Fitting a small helical binder to a mixed charged and aromatic surface on a DUF5069 protein

The target is a DUF5069 domain-containing protein from Verrucomicrobiota, and the site considered here poses a mixed chemical problem. Most of it is built from helices, with a few loops between them. Aromatic side chains (phenylalanine, tyrosine and tryptophan) lie among arginines and lysines, and aspartates and glutamates sit close by. A binder therefore has to offer nonpolar surface in some places and matched charge or hydrogen bonding in others, without burying a charge that has no partner.

The target sequence is: MSTTKQFPCEPRTPVGGLLYFGRMLDKIRKHARGELRDEYLPNMGKGMDSRLCNFLHVDYAVLKDFTLAGSSDEQVFEWCAQQGRRLNADDVIIWNDFVSKRGWNDQATPVLEKQKAESGVGHRADLRTFFEFWDVDEGRKP

The binder is a 66-residue minibinder with three helices, the second and third joined by a very acidic stretch. Its starting sequence is: SLEEILAILEEMIEILKAQGLPENRDIIGSLLMLAYKVKKAIKKQEGGDDDDESEEELAKNEEKKQ

Predicted complex (target, then binder):
């Protein structure tokens, strides 16, 4: 319960059917408690956080404040649907396919390969996406 | 002025947060969004320039974990 520094939660457990959303909220809550590892702080509200907020038509800072007002994951999701853009089933599929494959044969591939090299796993051809890289980098998989 | 409206909205949010009642959460969420819209309107009156944030965001995204 002290200031133990933690990785974000894994990104594949859905919130409102959306991958990554729960990880974004977990970063917000852990950071507010002083429990998020420092390497994740500079990109909060940017990168995939920003893309998800843009996709939902909500502002990250407003979403953060609502999350920290004691809202559960599903309460934040419903707030996004009410205040931003309510997603249809195809929207959810499109977001999930995009985010789960990010880094593979796309414009983020150079960033992924740089991060893999910095973590000593640049030789791993099986780590093709950020989700797969995070599994190894964050110690959920060998 | 929009600045005066923003100050009122922020005070309303703080009053509701101080009550600490779970039933206020939806009201707080709506007020937060309205305050955001007012902030955007103020920025538009000032010429709508936030290039410094965009450049800072781009620089921060290059080597940072998500």
């Amino acid at each position: 319960m002290s200031t133990t520094k933690q990785f974000p939660c894994e990104p594949r457990t859905p919130v409102g059917g959306l991958l990554y959303f729960g990880r974004m909220l977990d970063k917000i809550r852990k950071h507010a408690r002083g429990e998020l590892r420092d390497e994740y702080l500079p990109n909060m509200g940017k990168g995939m956080d920003s893309r998800l907020c843009n996709f939902l038509h909500v502002d990250y800072a407003v979403l953060k404040d609502f999350t920290l007002a004691g809202s559960s994951d599903e309460q934040v999701f419903e707030w996004c649907a009410q205040q931003g853009r309510r997603l249809n089933a195809d929207d959810v599929i499109i977001w999930n396919d995009f985010v789960s494959k990010r880094g593979w044969n796309d414009q983020a591939t150079p960033v992924l390969e740089k991060q893999k090299a910095e973590s000593g796993v640049g030789h791993r051809a099986d780590l093709r996406t950020f989700f797969e890289f995070w599994d190894v980098d964050e110690g959920r998989k060998p | 002025s929009l600045e005066e409206i923003l100050a009122i909205l922020e005070e309303m949010i703080e009053i509701l947060k101080a009550q600490g009642l779970p039933e206020n959460r939806d009201i707080i969420g709506s007020l937060l969004m309205l305050a955001y819209k007012v902030k955007k309107a103020i920025k538009k009156q000032e010429g709508g320039d936030d290039d410094d944030e965009s450049e800072e965001e781009l620089a921060k995204n290059e080597e940072k974990k998500q």

Everything said below about poses, contacts and binding comes from a structure prediction model, not from measurement, and real binding may differ. The model could not place the starting design on the target with any confidence, so at the outset there were no reliable contacts to reason from.

The first variant was Tyr36Lys, in the middle of helix 2. It ranked worse than the starting design, which remained the current lead. The replacement exchanges a large aromatic ring for a flexible, positively charged chain. Neither version was placed confidently, so the contacts cannot explain the drop.

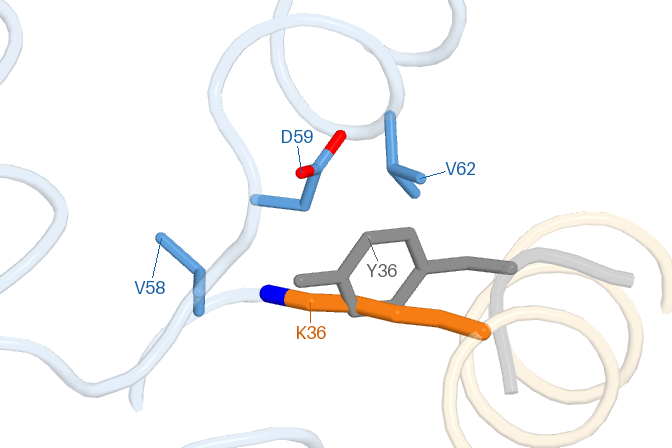
Close-up of Tyr36Lys near the target's Val58, Asp59 and Val62, with the old side chain in gray, the new one in orange and the target's residues in blue. Dashes in these pictures mark polar contacts in a single prediction; some don't hold up in repeat predictions, and the text doesn't count them.

Next came Gly29Ile + Lys60Gln, the first in helix 2 and the second in helix 3. This variant also ranked worse, and the starting design was kept. Gly29Ile adds a bulky branched side chain where there was none, while Lys60Gln removes a positive charge. With no dependable pose before or after, the effects of the two cannot be separated or traced to a contact.

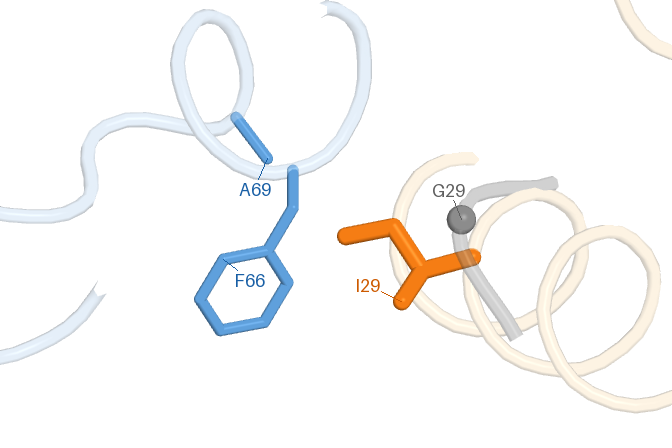
Close-up of Gly29Ile near the target's Phe66 and Ala69, with the old binder laid onto the new pose.

Met33Gln + Glu63Ala followed, again pairing helix 2 with helix 3. The variant was predicted to bind better and became the current lead, now with a pose the model trusted. Gln33 lay against the target's Gln83, and Ala63 sat against Val111 while its backbone hydrogen-bonded to Gln115. A plausible reading is that a polar side chain suits Gln83 and an uncharged one suits Val111, though the pair was tested only together.

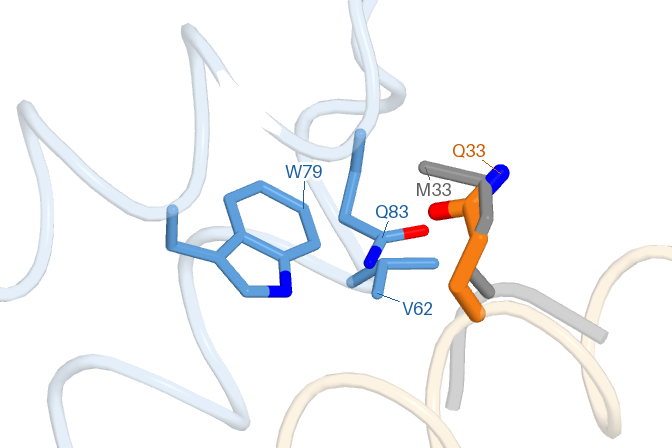
Close-up of Met33Gln near the target's Val62, Trp79 and Gln83.

The following variant, Arg25Thr + Gln33Val, changed two positions in helix 2. It ranked far worse, and the current lead stood. In that lead, Arg25 rested against the target's Phe66, Gly70 and Ser71, and its side chain hydrogen-bonded to Ser71, Gln75 and the backbone of Ala69 and Gly70. Gln33 still touched Gln83. The variant had no trustworthy pose. Threonine is much shorter than arginine and probably could not replace that set of contacts, but the loss of Gln33 may have contributed.

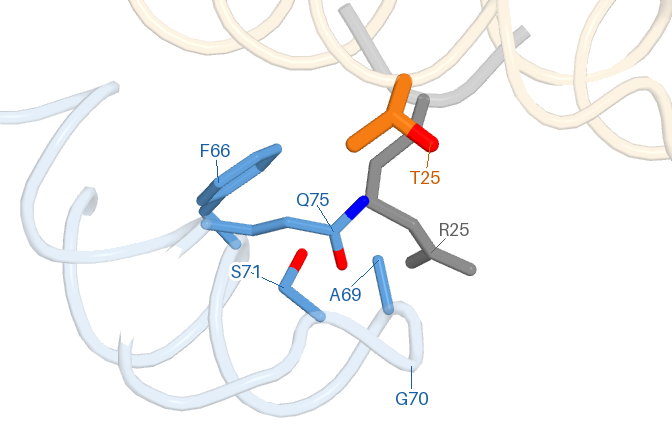
Close-up of Arg25Thr near the target's Phe66, Ala69, Gly70, Ser71 and Gln75.

In Leu32Val + Gln66Met, one change fell in helix 2 and the other at the binder's last residue, in the loop after helix 3. The variant was predicted to bind far worse and was set aside. Leu32 had been lying against the target's Asp65 and Phe66. Gln66 had contacted Trp134, with its backbone hydrogen-bonded to Tyr20, Arg23 and Lys27 and its side chain to the backbone of Met48. All of this lost its confident placement. Methionine cannot hydrogen-bond as glutamine does, which may be part of the reason, but the smaller valine could equally be at fault.

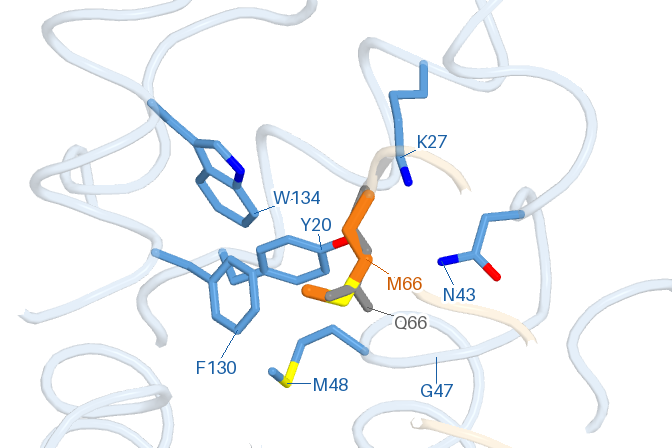
Close-up of Gln66Met near the target's Tyr20, Lys27, Asn43, Gly47, Met48, Phe130 and Trp134.

Arg25His + Glu55Leu returned to position 25 and added a change at the start of helix 3. It ranked far worse, so the current lead was retained. Arg25 had the contacts already described, while Glu55 formed a salt bridge with the target's Arg51. Leucine carries no charge and cannot keep that salt bridge, a likely cost. The variant had no reliable pose, however, and histidine at position 25 may have mattered as much.

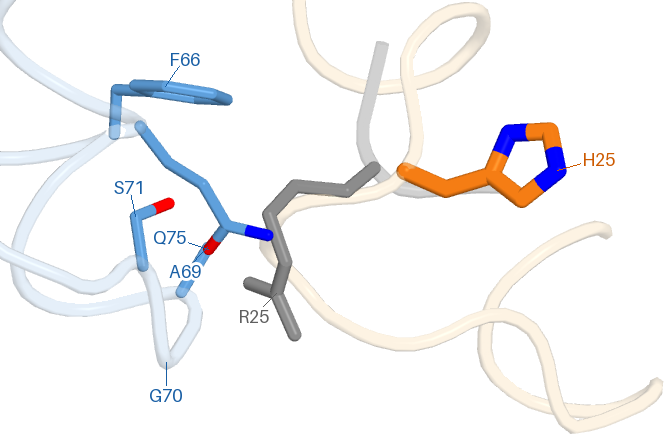
Close-up of Arg25His near the target's Phe66, Ala69, Gly70, Ser71 and Gln75, with the variant laid onto the earlier design's pose.

Leu32Val was then combined with Leu58Phe, a replacement in helix 3. This variant, too, was predicted to bind far worse and was not carried forward. Leu32 had covered the target's Asp65 and Phe66, and Leu58 had rested on Arg51; neither replacement was placed with confidence. Valine is smaller than leucine and may cover Phe66 less well, an inference that fits both variants containing it, though neither tested it alone.

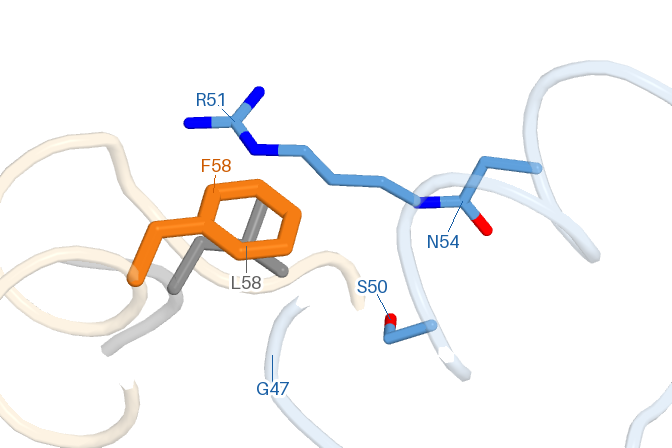
Close-up of Leu58Phe near the target's Gly47, Ser50, Arg51 and Asn54.

Arg25Leu changed position 25 on its own. It ranked far better and became the current lead. The hydrogen bonds made by arginine were gone, along with its contacts to the target's Gly70 and Ser71, and Leu25 instead sat against Phe66 and Ala69. The likely reason is that a nonpolar side chain suits these two residues better than a charged one. Elsewhere, Glu53 gained a side-chain hydrogen bond to the backbone of Gly47, and Leu58 now touched Gly47.

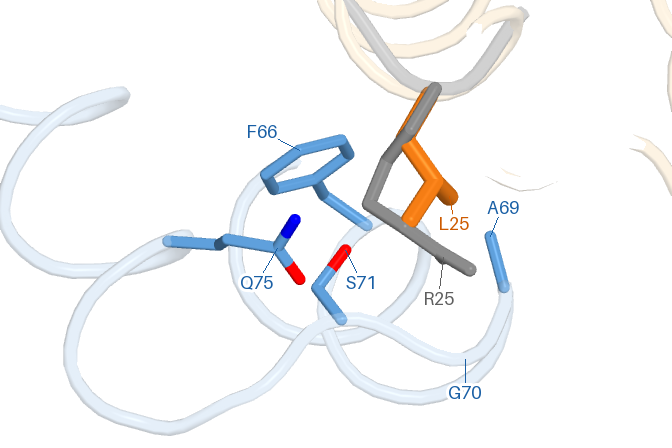
Close-up of Arg25Leu near the target's Phe66, Ala69, Gly70, Ser71 and Gln75.

Ala63Ser + Gln66Asn altered helix 3 and the binder's last residue. The variant ranked about level with the current lead, which was kept. Ser63 held on to both the contact with the target's Val111 and the backbone hydrogen bond to Gln115. Asn66 preserved the hydrogen bonds of Gln66 and added one to Asn43. Glu62 gained contacts with Met48 and Arg51 but lost its backbone hydrogen bond to Gln115, and Leu58 moved off Gly47. Serine is nearly as small as alanine, and asparagine is an amide like glutamine, which probably explains the even result.

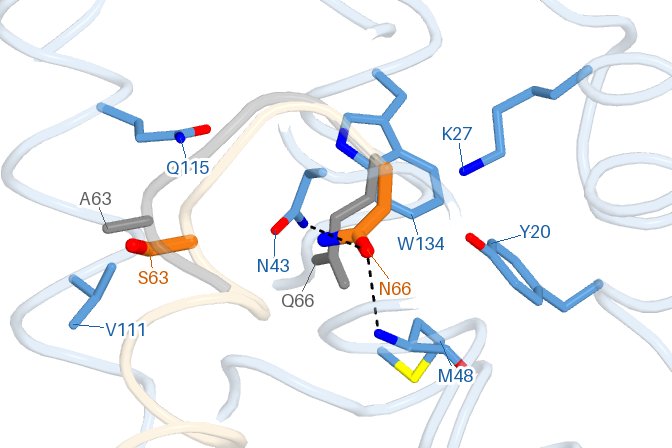
Close-up of Gln66Asn and Ala63Ser near the target's Tyr20, Lys27, Asn43, Met48, Val111, Gln115 and Trp134.

The next pair was Leu32Thr + Gln66Ser. It was predicted to bind far worse, leaving the current lead in place. The contacts of Leu32 with the target's Asp65 and Phe66, and those of Gln66 with Trp134 and its hydrogen-bonding partners, all lost their reliable placement. Threonine is smaller and more polar than leucine, a poor match for Phe66, although the shorter serine at position 66 may share the blame.

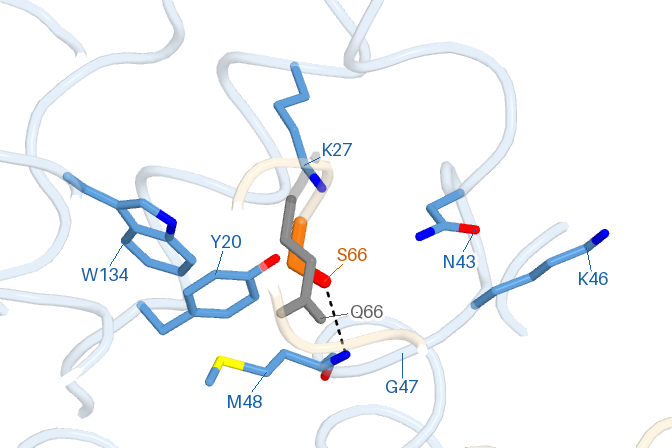
Close-up of Gln66Ser near the target's Tyr20, Lys27, Asn43, Lys46, Gly47, Met48 and Trp134.

Gln66Asn was also tried by itself. There was no real change in rank, and the current lead stayed. Asn66 kept the backbone hydrogen bonds to the target's Tyr20, Arg23 and Lys27 and the side-chain hydrogen bond to the backbone of Met48, then added a hydrogen bond to Asn43 and contact with Met48. The two side chains carry the same amide group, so it makes sense that either would serve.

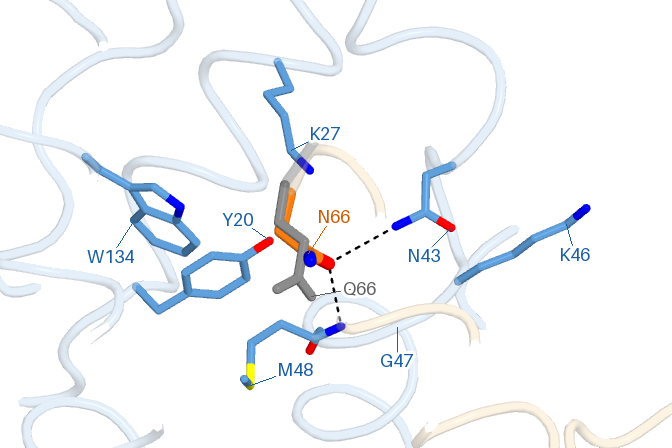
Close-up of Gln66Asn near the target's Tyr20, Lys27, Asn43, Lys46, Gly47, Met48 and Trp134.

Lys65Arg changed the residue just before it, in the same loop. The variant ranked about the same and was not adopted. Lys65 had contacted the target's Glu39 and Tyr40 and formed a salt bridge with Asp137. Arg65 did all of that, and also reached Phe133 and hydrogen-bonded to Ser119, while Glu53 lost its hydrogen bond to the backbone of Gly47. Both side chains are positively charged, which is probably what counts beside Asp137.

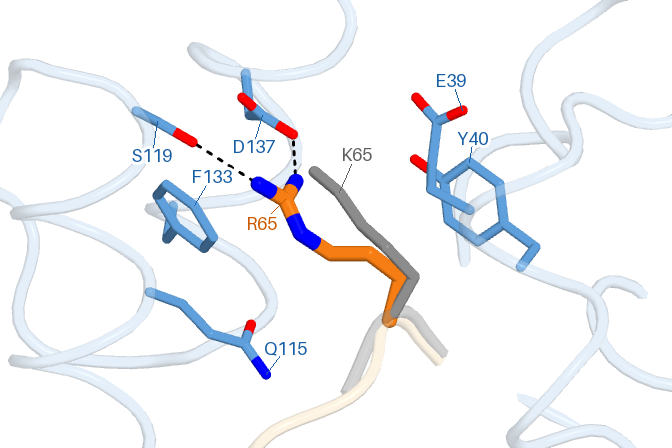
Close-up of Lys65Arg near the target's Glu39, Tyr40, Gln115, Ser119, Phe133 and Asp137.

Leu32Phe + Ala63Ser + Lys65Arg put three replacements together. The result ranked far worse, and the current lead was unchanged. Phe32 still touched the target's Asp65 and Phe66, and Arg65 made the same contacts as before, but Ser63 no longer held steadily to Val111 or Gln115. Ala63Ser and Lys65Arg had each appeared in a variant that held level, so suspicion falls on the larger phenylalanine or on the combination. The contacts alone do not account for so large a drop.

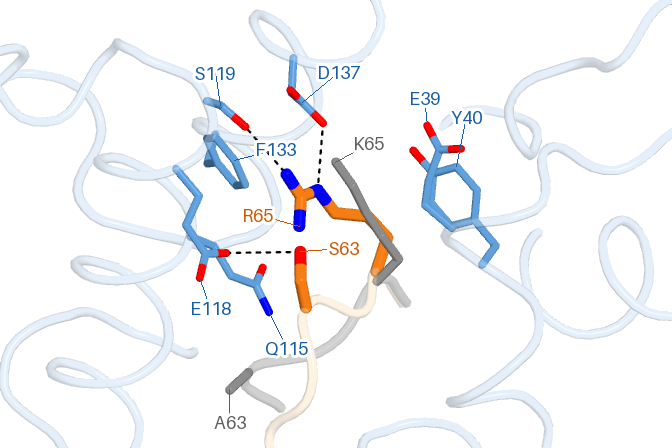
Close-up of Lys65Arg and Ala63Ser near the target's Glu39, Tyr40, Gln115, Glu118, Ser119, Phe133 and Asp137.

With Leu58Met, attention returned to helix 3. Its predicted binding was essentially unchanged, and the current lead was kept. Leu58 had touched the target's Gly47 and Arg51; Met58 kept Arg51 and exchanged Gly47 for Ser50. Methionine and leucine are both nonpolar and of similar size, which fits the small effect.

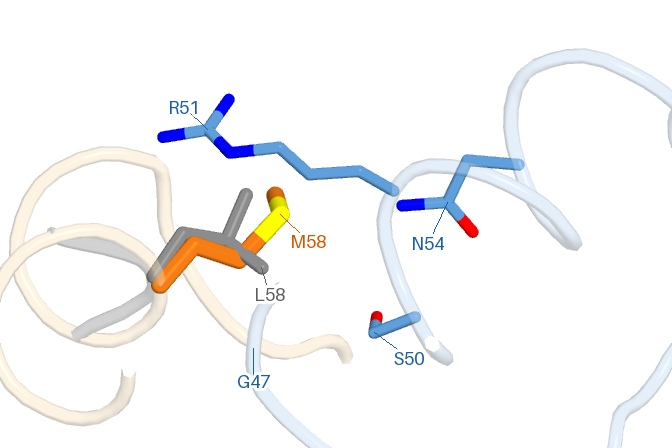
Close-up of Leu58Met near the target's Gly47, Ser50, Arg51 and Asn54.

Leu58Arg placed a positive charge at the same position. It, too, ranked about the same, and nothing was carried forward. Arg58 kept the contacts with the target's Gly47 and Arg51 and gained a hydrogen bond to Ser50, but it also brought two like charges close together. The gain and the repulsion may roughly cancel.

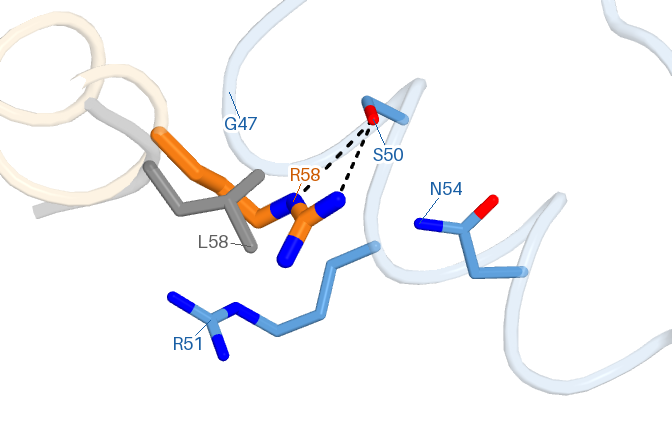
Close-up of Leu58Arg near the target's Gly47, Ser50, Arg51 and Asn54.

Gln33Arg + Glu62Pro again joined helix 2 to helix 3. This variant was predicted to bind far worse, so the current lead remained. Gln33 had rested on the target's Gln83, and Glu62 had formed salt bridges with Arg51 and Arg102 as well as a backbone hydrogen bond to Gln115. None of these kept a confident position. Proline has no charge to pair with the two arginines and tends to disrupt helices, so it is a strong suspect, but Gln33Arg was not tested separately.

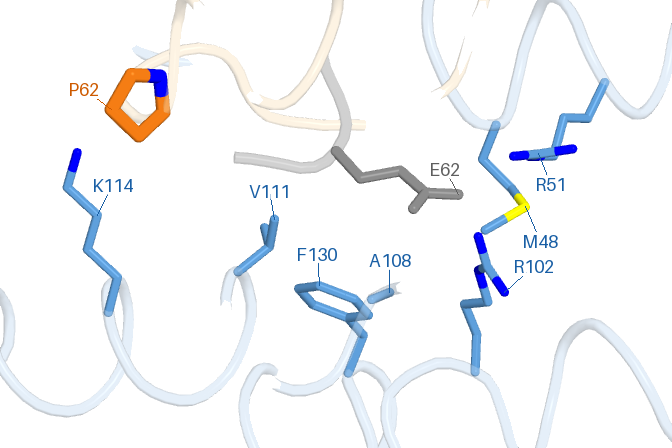
Close-up of Glu62Pro near the target's Met48, Arg51, Arg102, Ala108, Val111, Lys114 and Phe130, with the variant laid onto the earlier design's pose.

Glu11Lys + Ala59Ile + Gln66Asn spanned helix 1, helix 3 and the last residue. It ranked better and became the current lead. Position 11 had no steady contact with the target before or after. Ala59 had made only marginal contact with Arg51, whereas Ile59 lay against Gln107 and Val111. Asn66 kept its hydrogen bonds to the main partners, and Glu62 gained contacts with Gly47, Met48 and Arg51 while losing its backbone hydrogen bond to Gln115. Since Gln66Asn alone had made no real difference, the larger nonpolar side chain at position 59 is the likeliest source of the gain, though Glu11Lys was never isolated.

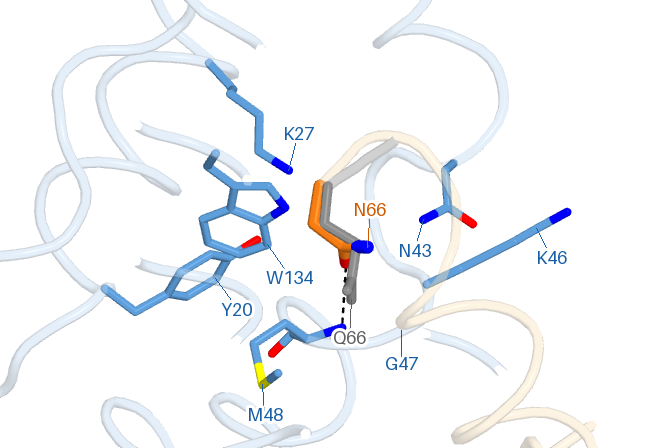
Close-up of Gln66Asn near the target's Tyr20, Lys27, Asn43, Lys46, Gly47, Met48 and Trp134.

Glu46Asn, at the end of helix 2, removed a negative charge. The ranking barely moved, and the current lead was retained. Neither side chain had a steady contact with the target, which is consistent with so little effect.

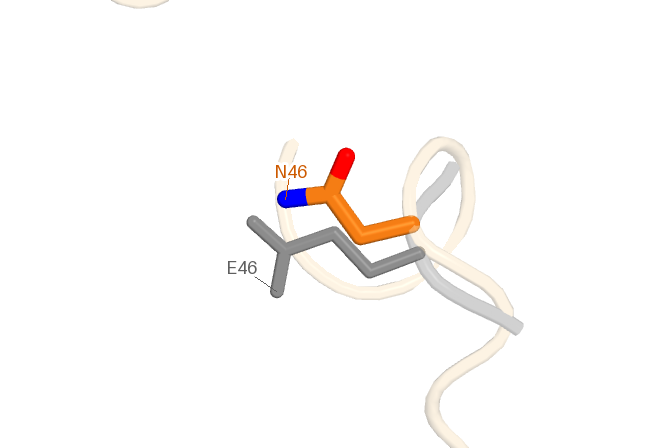
Close-up of Glu46Asn, where no target residue is close enough to be drawn.

The best design overall was therefore the one that introduced Glu11Lys + Ala59Ile + Gln66Asn, on top of Arg25Leu, Met33Gln and Glu63Ala. It ranked far better than the starting design, and its computed pose is confident. Its sequence is: SLEEILAILEKMIEILKAQGLPENLDIIGSLLQLAYKVKKAIKKQEGGDDDDESEEELIKNEAKKN

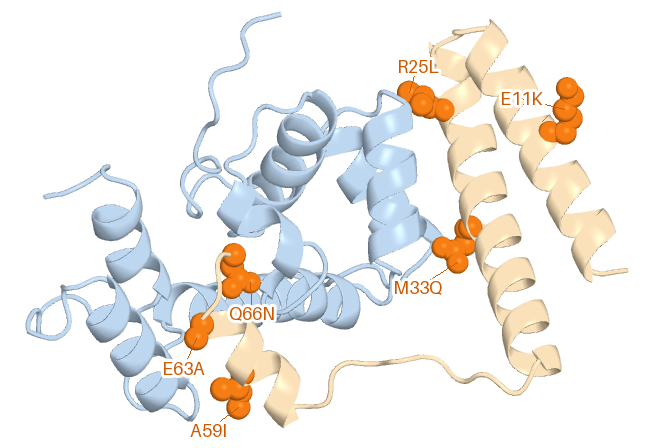
The whole final complex, with the target in pale blue, the binder in pale orange and the side chains that differ from the start shown as orange spheres.

What the predictions favor is a binder that meets each part of this site with its own chemistry. On helix 2, positions 25 and 32 face the target's Phe66 and call for nonpolar side chains. Leucine served best at 25, and every replacement of Leu32 came in a variant that ranked far worse, though never alone. Gln33 suits Gln83, and Tyr36, which contacts Asp59 and Val62 in the final pose, is best left aromatic.

On helix 3, Glu55 and Glu62 should keep their negative charges opposite Arg51, with Glu62 also pairing with Arg102. Position 59 appears to reward a larger nonpolar side chain against Val111, while position 63 wants a small one, alanine or serine. Position 58 is forgiving: leucine, methionine and arginine ranked alike. At the end of the chain, position 65 needs a positive charge for Asp137, and position 66 an amide, asparagine or glutamine, to hydrogen-bond with the backbone of Met48. The things to avoid are proline at 62, loss of the acidic partners for the arginines, and polar or poorly sized side chains against Phe66. Several of these cautions rest on replacements made together, so they are best treated as strong hints and tested one at a time.